# A helical minibinder for an Aquimarina carboxypeptidase-like regulatory domain

The target was a carboxypeptidase-like regulatory domain-containing protein from Aquimarina, possibly represented here by a single domain.

Target sequence: MKYLLITIALCITSFLHAQNPGIIEGKLLDQSNNNEPITFANVAIKGTDITSITDFRGNYVFKDLEPGTYTLQYSFLGYHTKEIEIEVTGDKKEVDAYLEVSEAINFEAIQLAALAESNN

Starting binder, 93 residues: SPSLSELLGVKLAIKLIMSMLDFLEEVVDAIAESKDDSEEEKKEKFRPVRLDLKRFRKLLKRLSKQYDDPEIKKMVKKALKKIEKIKKKIDAN

Predicted structure:
């Protein structure tokens, strides 16, 4: 009886601490055009199917992230894909990214755009 | 000269641009028909759409210049006409 109550208390305490999920948010900006926002661009967590699409102000957000290291892939057709690695420790991280126009078609950006369209 | 796989990749990219233009046209229609937005709020919402149209227009013109493929030129011409249609809708508001 006594040890069962202690075990239950430890589980409840651990469960309460796990209620601080990580958040990554930021802007996607056009380095080739005076850092204007890039809207409706794809932001993906590499190695997962988790994606976000930038809004009218170029903002994106990922919520409910477990602590860990994530690689974010930022893509827009006609631009070089950018990758940024970020460590999430149960807090909010603000990560802005800057894309440059690509003179050549990037097949990775095409594949990422196709995946984003199919998930919408 | 470009490979077959490169040409197919370019054609896929133009199809994706067309899909995004269809989405942007729906966004423009929704902004134009909004009863809750002031004239200034509509203008602010149109600005990022104009930027995307400009970016796609530049990319499409570059693809048409870079690739001497008749189907690519036809697809680019169609996409550029769609862009001008959407731009005219924005300008009418």
């Amino acid at each position: 009886m006594k040890y069962l109550l202690i075990t239950i208390a430890l589980c409840i305490t651990s469960f309460l601490h796990a209620q601080n999920p990580g958040i990554i948010e930021g802007k996607l900006l056009d380095q080739s055009n005076n850092n204007e926002p890039i809207t409706f661009a794809n932001v993906a967590i590499k190695g997962t199917d988790i994606t976000s699409i930038t809004d009218f102000r170029g903002n994106y957000v990922f919520k409910d992230l477990e602590p860990g290291t994530y690689t974010l892939q930022y893509s827009f057709l006609g631009y070089h894909t950018k990758e940024i690695e970020i460590e999430v420790t149960g807090d909010k991280k603000e990560v802005d990214a800057y894309l440059e126009v690509s003179e050549a078609i990037n097949f990775e950006a095409i594949q990422l755009a196709a995946l984003a369209e199919s998930n919408n | 000269s470009p490979s077959l796989s490169e040409l197919l990749g370019v054609k896929l990219a133009i199809k994706l641009i067309m899909s995004m233009l269809d989405f942007l046209e729906e966004v423009v229609d929704a902004i134009a028909e909004s009863k809750d937005d002031s004239e200034e709020e509509k203008k602010e919402k149109f600005r990022p759409v104009r930027l995307d149209l400009k970016r796609f227009r530049k990319l499409l013109k570059r693809l048409s210049k870079q690739y001497d493929d008749p189907e690519i030129k036809k697809m680019v011409k169609k996409a550029l006409k769609k862009i001008e249609k959407i731009k005219k809708k924005i300008d009418a508001n």

The site on the target combined an aromatic patch (Phe40, Phe56, Phe76), a polar edge (Asp30, Glu36, Thr39), loops bearing Leu77, Gly78, Glu103 and Ile105, and a helical stretch from Phe107 to Glu117. The binder met it with two helices. Binding was never measured, and every structure and outcome here was computed. Each trial was compared with the baseline, the best design up to that point.

Trial 1. Glycine was put in place of Ser19, which hydrogen-bonded from the binder's first helix to target Glu117. Relative to the baseline, predicted binding stayed about the same, and serine was retained. Glycine made no lasting contact, and binder Arg62 lost its packing against target Glu103. The serine's hydrogen bond apparently contributed little, perhaps because water could satisfy both partners equally well.

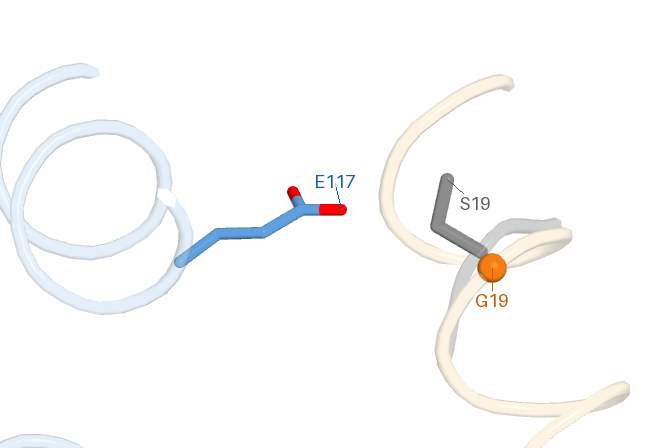
Glycine in place of Ser19 near target Glu117, with the old side chain gray, the new one orange and target residues blue. Only one of the repeated predictions is pictured each time, with dashes for its possible hydrogen bonds; only those that persist from model to model count as bonds in the text.

Trial 2. The binder received methionine in place of Gly9, isoleucine in place of Val27 and asparagine in place of Arg62. Gly9 had grazed target Phe107 and Ile110, and Val27 had rested against target Phe56. Arg62 had formed a salt bridge with target Glu103 and a hydrogen bond to the backbone of target Ser102. As modeled, the combination appeared to impair binding severely. No reliable complex emerged. Asparagine lacks arginine's reach and charge, but added bulk at either other position could also have been responsible.

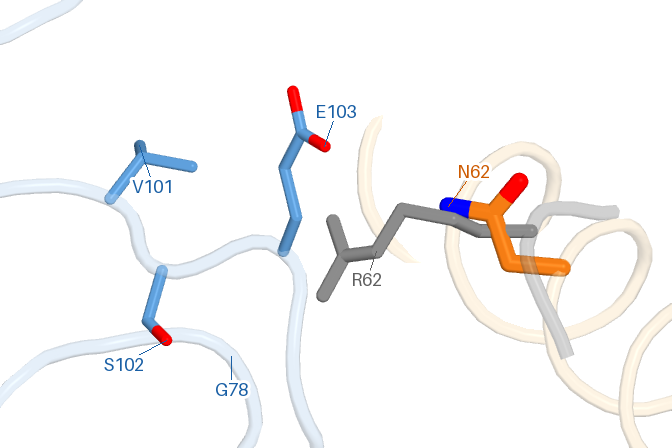
Asparagine in place of Arg62, with target Gly78, Ser102 and Glu103.

Trial 3. Leucine in place of Ala13 was paired with alanine in place of Leu59. Ala13 had lain against target Ile110, and Leu59, in the second helix, against target Leu77 and Gly78. In predicted binding, the variant was far inferior to the baseline. Its position on the target was uncertain. The pair may have crowded one hydrophobic contact while hollowing out another, though the effects could not be separated.

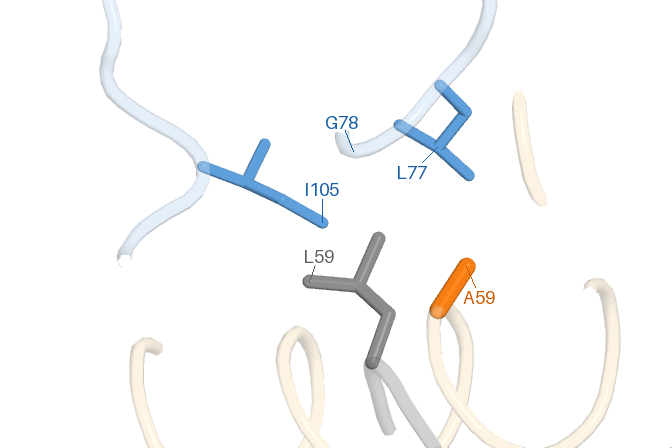
Alanine in place of Leu59, with target Leu77, Gly78 and Ile105.

Trial 4. The replacements were methionine in place of Ser5, lysine in place of Arg55 and lysine in place of Gln66. Ser5 had no regular partner, and Gln66 only brushed target Glu103. Arg55 lay against target Ile38, Phe76 and Tyr79, formed a salt bridge with target Asp30, and hydrogen-bonded to the target's Tyr79 and Pro37 backbone. Computed binding deteriorated sharply, and no dependable arrangement was found. The loss of Arg55 was the likeliest cause, although it was not isolated. Lysine keeps the charge but lacks the flat guanidinium group that donates hydrogen bonds in several directions.

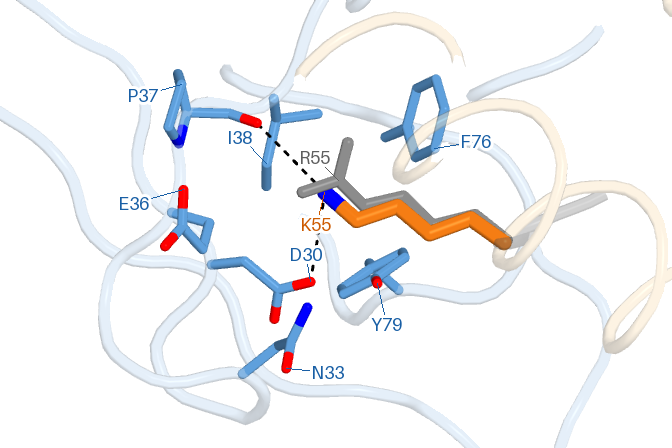
Lysine in place of Arg55, with target Asp30, Pro37, Ile38, Phe76 and Tyr79.

Trial 5. Serine in place of Ile31 accompanied lysine in place of Arg62. Ile31 had contacted target Phe56, and Arg62 the target's Ser102 and Glu103. The model suggested that these replacements impaired binding. Ser31 no longer held contact with the target, while Lys62 kept the backbone hydrogen bond to Ser102 but lost the salt bridge. Binder Phe23 and Leu24 gained contact with target Phe56, but packing against target Ile110, Phe76 and Gly78 was lost elsewhere. Either the missing hydrophobic contact or the missing ion pair may have unsettled the fit.

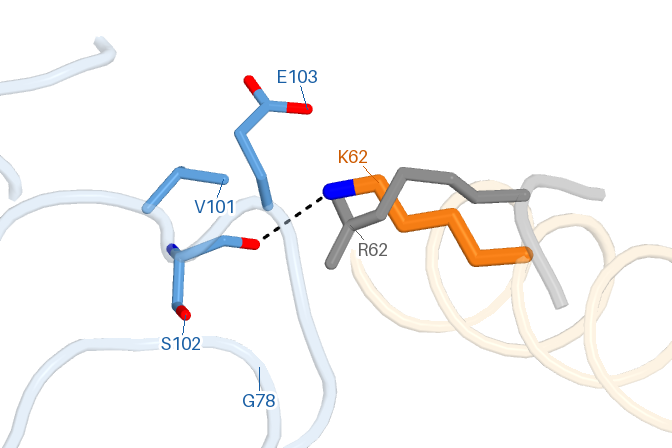
Lysine in place of Arg62, with target Gly78, Ser102 and Glu103.

Trial 6. Asparagine in place of Leu59 was combined with glycine in place of Ser64. Leu59 had covered target Leu77 and Gly78, whereas Ser64 had no persistent contact. The resulting binder was predicted to fall far below the baseline, and it could not be placed with confidence. A polar amide is poorly suited to a nonpolar surface, and glycine may also have loosened the second helix.

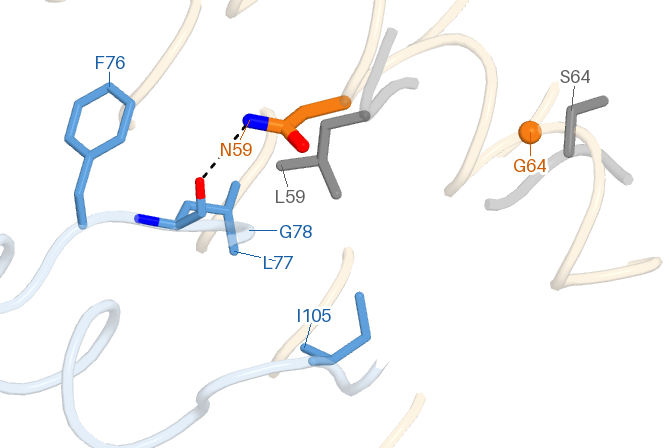
Asparagine in place of Leu59 and glycine in place of Ser64, with target Phe76, Leu77, Gly78 and Ile105.

Trial 7. This variant had isoleucine in place of Val10, tyrosine in place of Leu24 and alanine in place of Arg62. Val10 had no consistent partner, Leu24 rested on target Phe40, and Arg62 engaged target Ser102 and Glu103. Against the baseline, predicted binding declined steeply, leaving no trustworthy geometry to inspect. Alanine could supply none of arginine's polar interactions, and tyrosine may have fitted poorly beside Phe40, but no single replacement could be blamed.

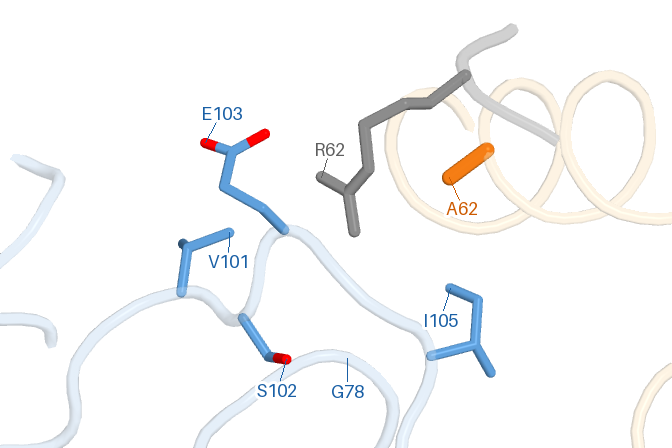
Alanine in place of Arg62, with target Ser102, Glu103 and Ile105.

Trial 8. Valine in place of Ile31 came with lysine in place of Gln66. Ile31 had leaned on target Phe56, and Gln66 had lightly touched target Glu103. In the model, the pair appeared to enhance binding, and this design became the baseline. Val31 only skimmed Phe56, and Lys66 had no stable partner. Binder Leu16 gained contact with target Ile110, and Val27 with target Phe40, while Arg62 lost packing against target Glu103. A smaller but still nonpolar residue 31 may have let the first helix settle, or lysine may have complemented the acidic surface at a distance. Neither was tested alone.

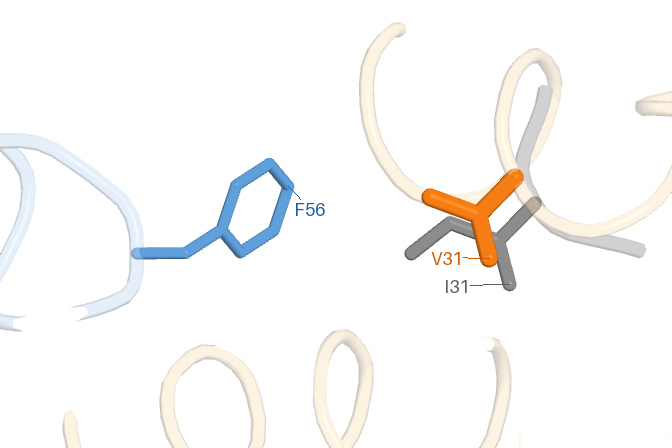
Valine in place of Ile31, with target Phe56.

Trial 9. The binder was given phenylalanine in place of Leu16, alanine in place of Val27 and glutamine in place of Arg62. On the target, Leu16 had contacted Ile110, Ala113 and Ala114, Val27 had spanned Phe40 and Phe56, and Arg62 had hydrogen-bonded to the Ser102 backbone. The variant was expected to bind far less well than the baseline. No convincing complex was obtained. Crowding against the target helix, reduced cover of the aromatic patch and loss of a positive charge were all plausible causes.

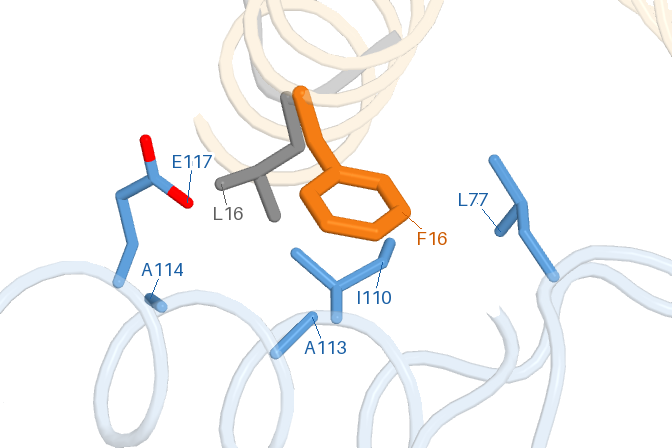
Phenylalanine in place of Leu16, with target Ile110, Ala113, Ala114 and Glu117.

Trial 10. The sole replacement was glutamine in place of Leu12, a first-helix residue nestled against target Ile110. Computed binding deteriorated relative to the baseline. Glutamine kept only marginal contact with Ile110. Binder Leu16 also lost Ile110, and Val27 and Lys45 lost target Phe40 and Phe56 respectively, although Ile17 gained target Leu77. Leucine's nonpolar surface probably helped seat the whole helix in a way that an amide could not.

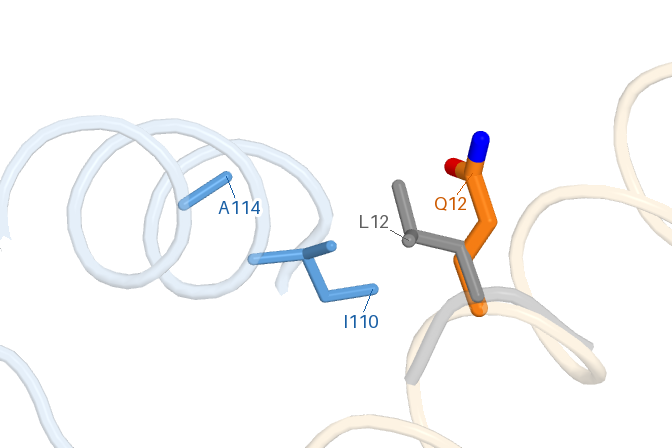
Glutamine in place of Leu12, with target Ile110 and Ala114.

Trial 11. Glutamate was introduced in place of Leu24, which lay against target Phe40. As modeled, this appeared to impair binding drastically, and no credible bound position remained. Because the replacement stood alone, the loss could be assigned to position 24. Burying a carboxylate against a phenyl ring would probably cost hydration without offering a compensating partner.

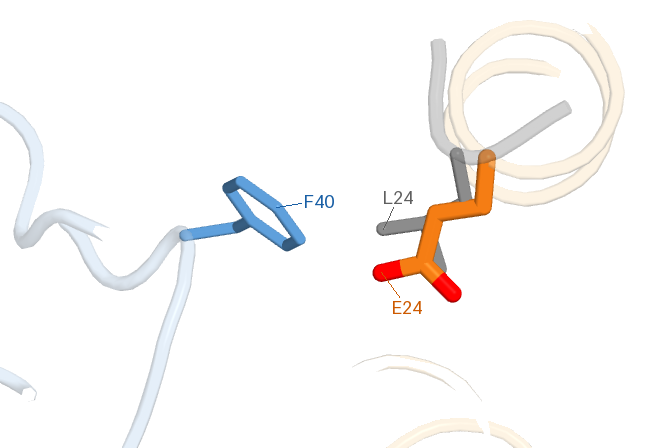
Glutamate in place of Leu24, with target Phe40.

Trial 12. Valine was put in place of both Leu16 and Leu59. Leu16 had contacted target Ile110, Ala113 and Ala114, and Leu59 target Leu77 and Gly78. In predicted binding, this design was inferior to the baseline. Val16 merely grazed target Leu77, Ile110 and Ala113, and Val59 did likewise with target Leu77, Gly78 and Ile105. Binder Ile17 gained target Leu77, while Glu6 lost target Phe107. Hydrophobicity alone seemed insufficient, since valine is shorter than leucine and less favorable in a helix.

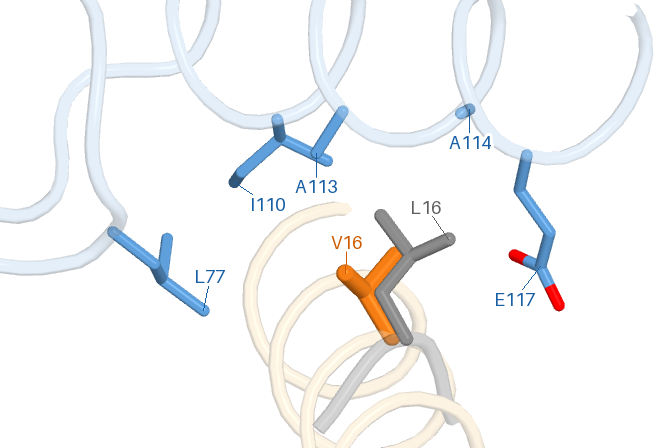
Valine in place of Leu16, with target Leu77, Ile110, Ala113 and Ala114.

Trial 13. Isoleucine in place of Leu24 was joined by tryptophan in place of Leu63. These leucines had rested against target Phe40 and Ile105, respectively. Predicted binding fell far below that of the baseline. Both new side chains kept those partners, and binder Val49 gained target Phe56, but Arg55 lost contact with target Phe76. Altered side-chain shapes may have disturbed the seating of Arg55, although the contacts did not explain so large a decline.

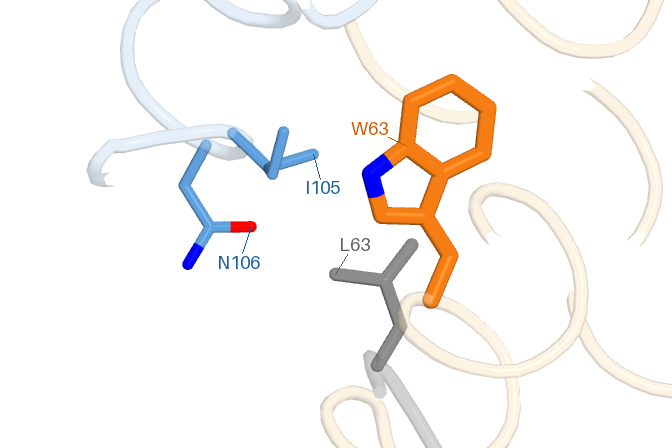
Tryptophan in place of Leu63, with target Ile105 and Asn106.

Trial 14. The replacements were tyrosine in place of Ile17, glutamate in place of Pro48 and serine in place of Asp52. Ile17 had brushed target Leu77, Pro48 had abutted target Thr39 and Phe56, and Asp52 had hydrogen-bonded to target Thr39. The model indicated greatly impaired binding and gave no reliable placement. A long, charged side chain at position 48 may have suited the close approach to Thr39 and Phe56 poorly, but the other replacements could not be excluded.

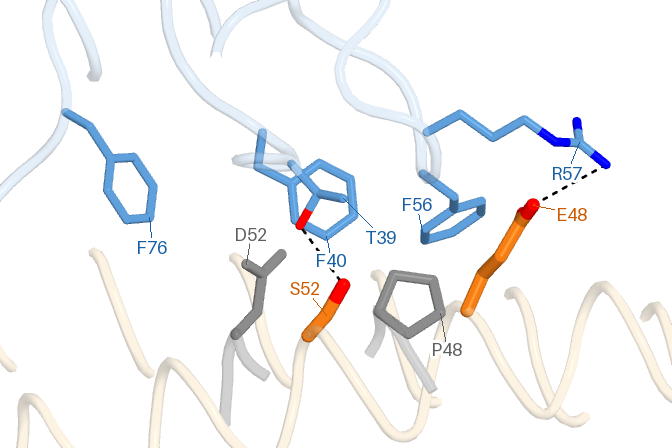
Glutamate in place of Pro48 and serine in place of Asp52, with target Thr39, Phe40, Phe56 and Phe76.

Trial 15. Glycine was put in place of Pro48, the second-helix residue lying against target Thr39 and Phe56. This binder was predicted to be far superior to the baseline, which it succeeded. The Gly48 backbone hydrogen-bonded to Thr39. Binder Leu51 gained packing against target Pro37, and Asp52 against target Thr39 and Phe76, although Leu16 lost target Ile110. Removing the proline ring probably let the helix approach more closely, and it also supplied a backbone NH that proline lacks.

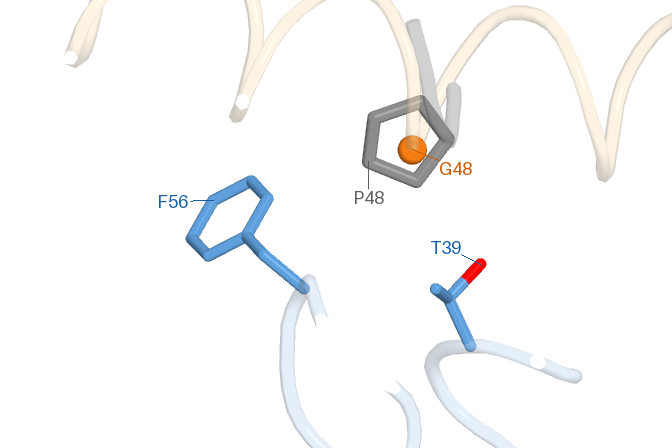
Glycine in place of Pro48, with target Thr39 and Phe56.

Trial 16. Phenylalanine in place of Ala13 was combined with isoleucine in place of Leu51. Ala13 had contacted target Ile110, and Leu51 target Glu36 and Pro37. Relative to the baseline, computed binding deteriorated greatly. Phe13 reached target Leu77, Gly78, Ile105 and Ile110, while Ile51 retained only faint contact with its partners. Binder Leu16 and Phe56 gained target Leu77, but Leu59 lost it. Binder Asp52 also lost target Phe76, and Arg47 lost its salt bridge with target Glu36. The new ring may have displaced useful contacts, though isoleucine could have shared the blame.

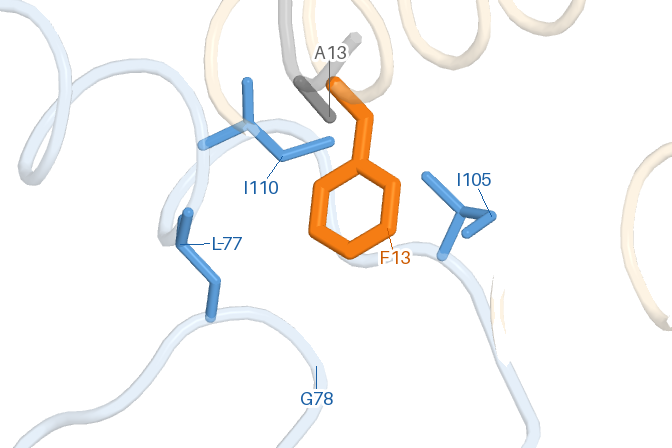
Phenylalanine in place of Ala13, with target Leu77, Gly78, Ile105 and Ile110.

Trial 17. The binder received glutamine in place of Met20, threonine in place of Asp52 and phenylalanine in place of Leu59. On the target, Met20 had skimmed Phe40, Asp52 had hydrogen-bonded to Thr39 and lain against Thr39 and Phe76, and Leu59 had covered Leu77 and Gly78. As modeled, the combination appeared to enhance binding, and it was carried forward. Gln20 still only skimmed Phe40. Thr52 kept its predecessor's partners and added a hydrogen bond to the Thr39 backbone, while Phe59 extended its cover to target Ile105. Binder Leu16, Ile17 and Val49 gained target Glu117, Leu77 and Phe40, respectively, whereas Leu51 lost its packing and Arg47 its salt bridge. Threonine's hydroxyl and methyl groups plausibly suited this mixed surface, and phenylalanine may have filled its site better, but the credit could not be divided.

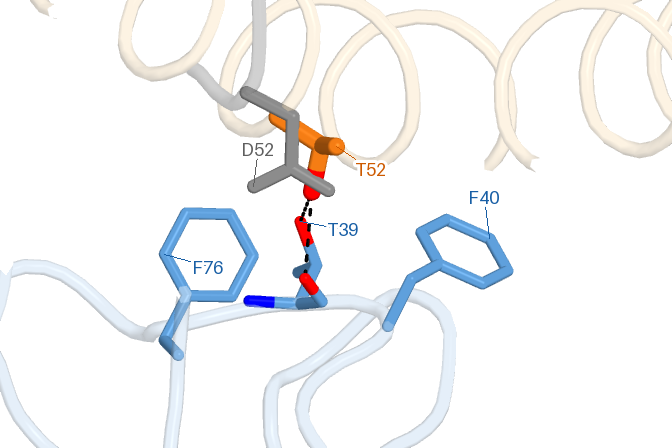
Threonine in place of Asp52, with target Thr39, Phe40 and Phe76.

The best design overall came from trial 17 and carried Gln20, Val31, Gly48, Thr52, Phe59 and Lys66. It was predicted to bind far better than the starting design, with a confidently modeled interface.

Final binder: SPSLSELLGVKLAIKLIMSQLDFLEEVVDAVAESKDDSEEEKKEKFRGVRLTLKRFRKFLKRLSKKYDDPEIKKMVKKALKKIEKIKKKIDAN

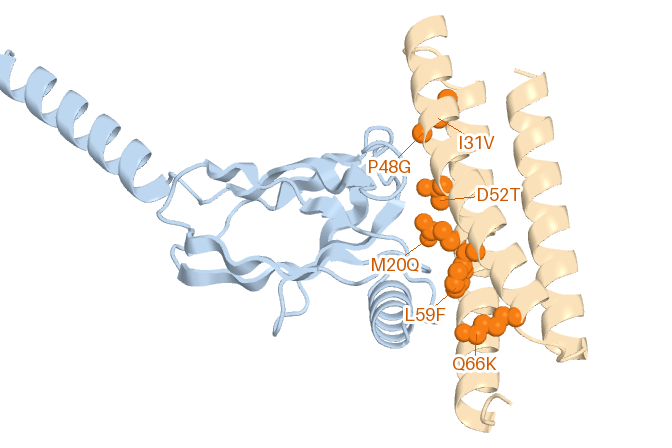
The final complex, with the target pale blue, the binder pale orange and side chains that differ from the start as orange spheres.

The predictions favored nonpolar side chains of well-matched size along the binder's first helix: Leu12 and Ala13 against target Ile110, Leu16 against the target helix, Phe23 and Leu24 against target Phe40, and Val27 and Val31 against target Phe56. The hydrogen bond from binder Ser19 seemed dispensable.

In the second helix, they favored glycine at position 48 for a backbone hydrogen bond to target Thr39, threonine at 52 between target Thr39 and Phe76, and a large hydrophobic residue at 59 over target Leu77, Gly78 and Ile105. They also favored keeping Arg55, which engaged target Asp30, Glu36 and Tyr79, and Arg62, which engaged target Ser102 and Glu103.

The clearest things to avoid, on these predictions, were glutamine at binder position 12, glutamate at 24 and proline at 48, each supported by a single replacement. Larger residues at 13, smaller or polar residues at 59, and replacement of either arginine were also disfavored, though only in combination with other changes.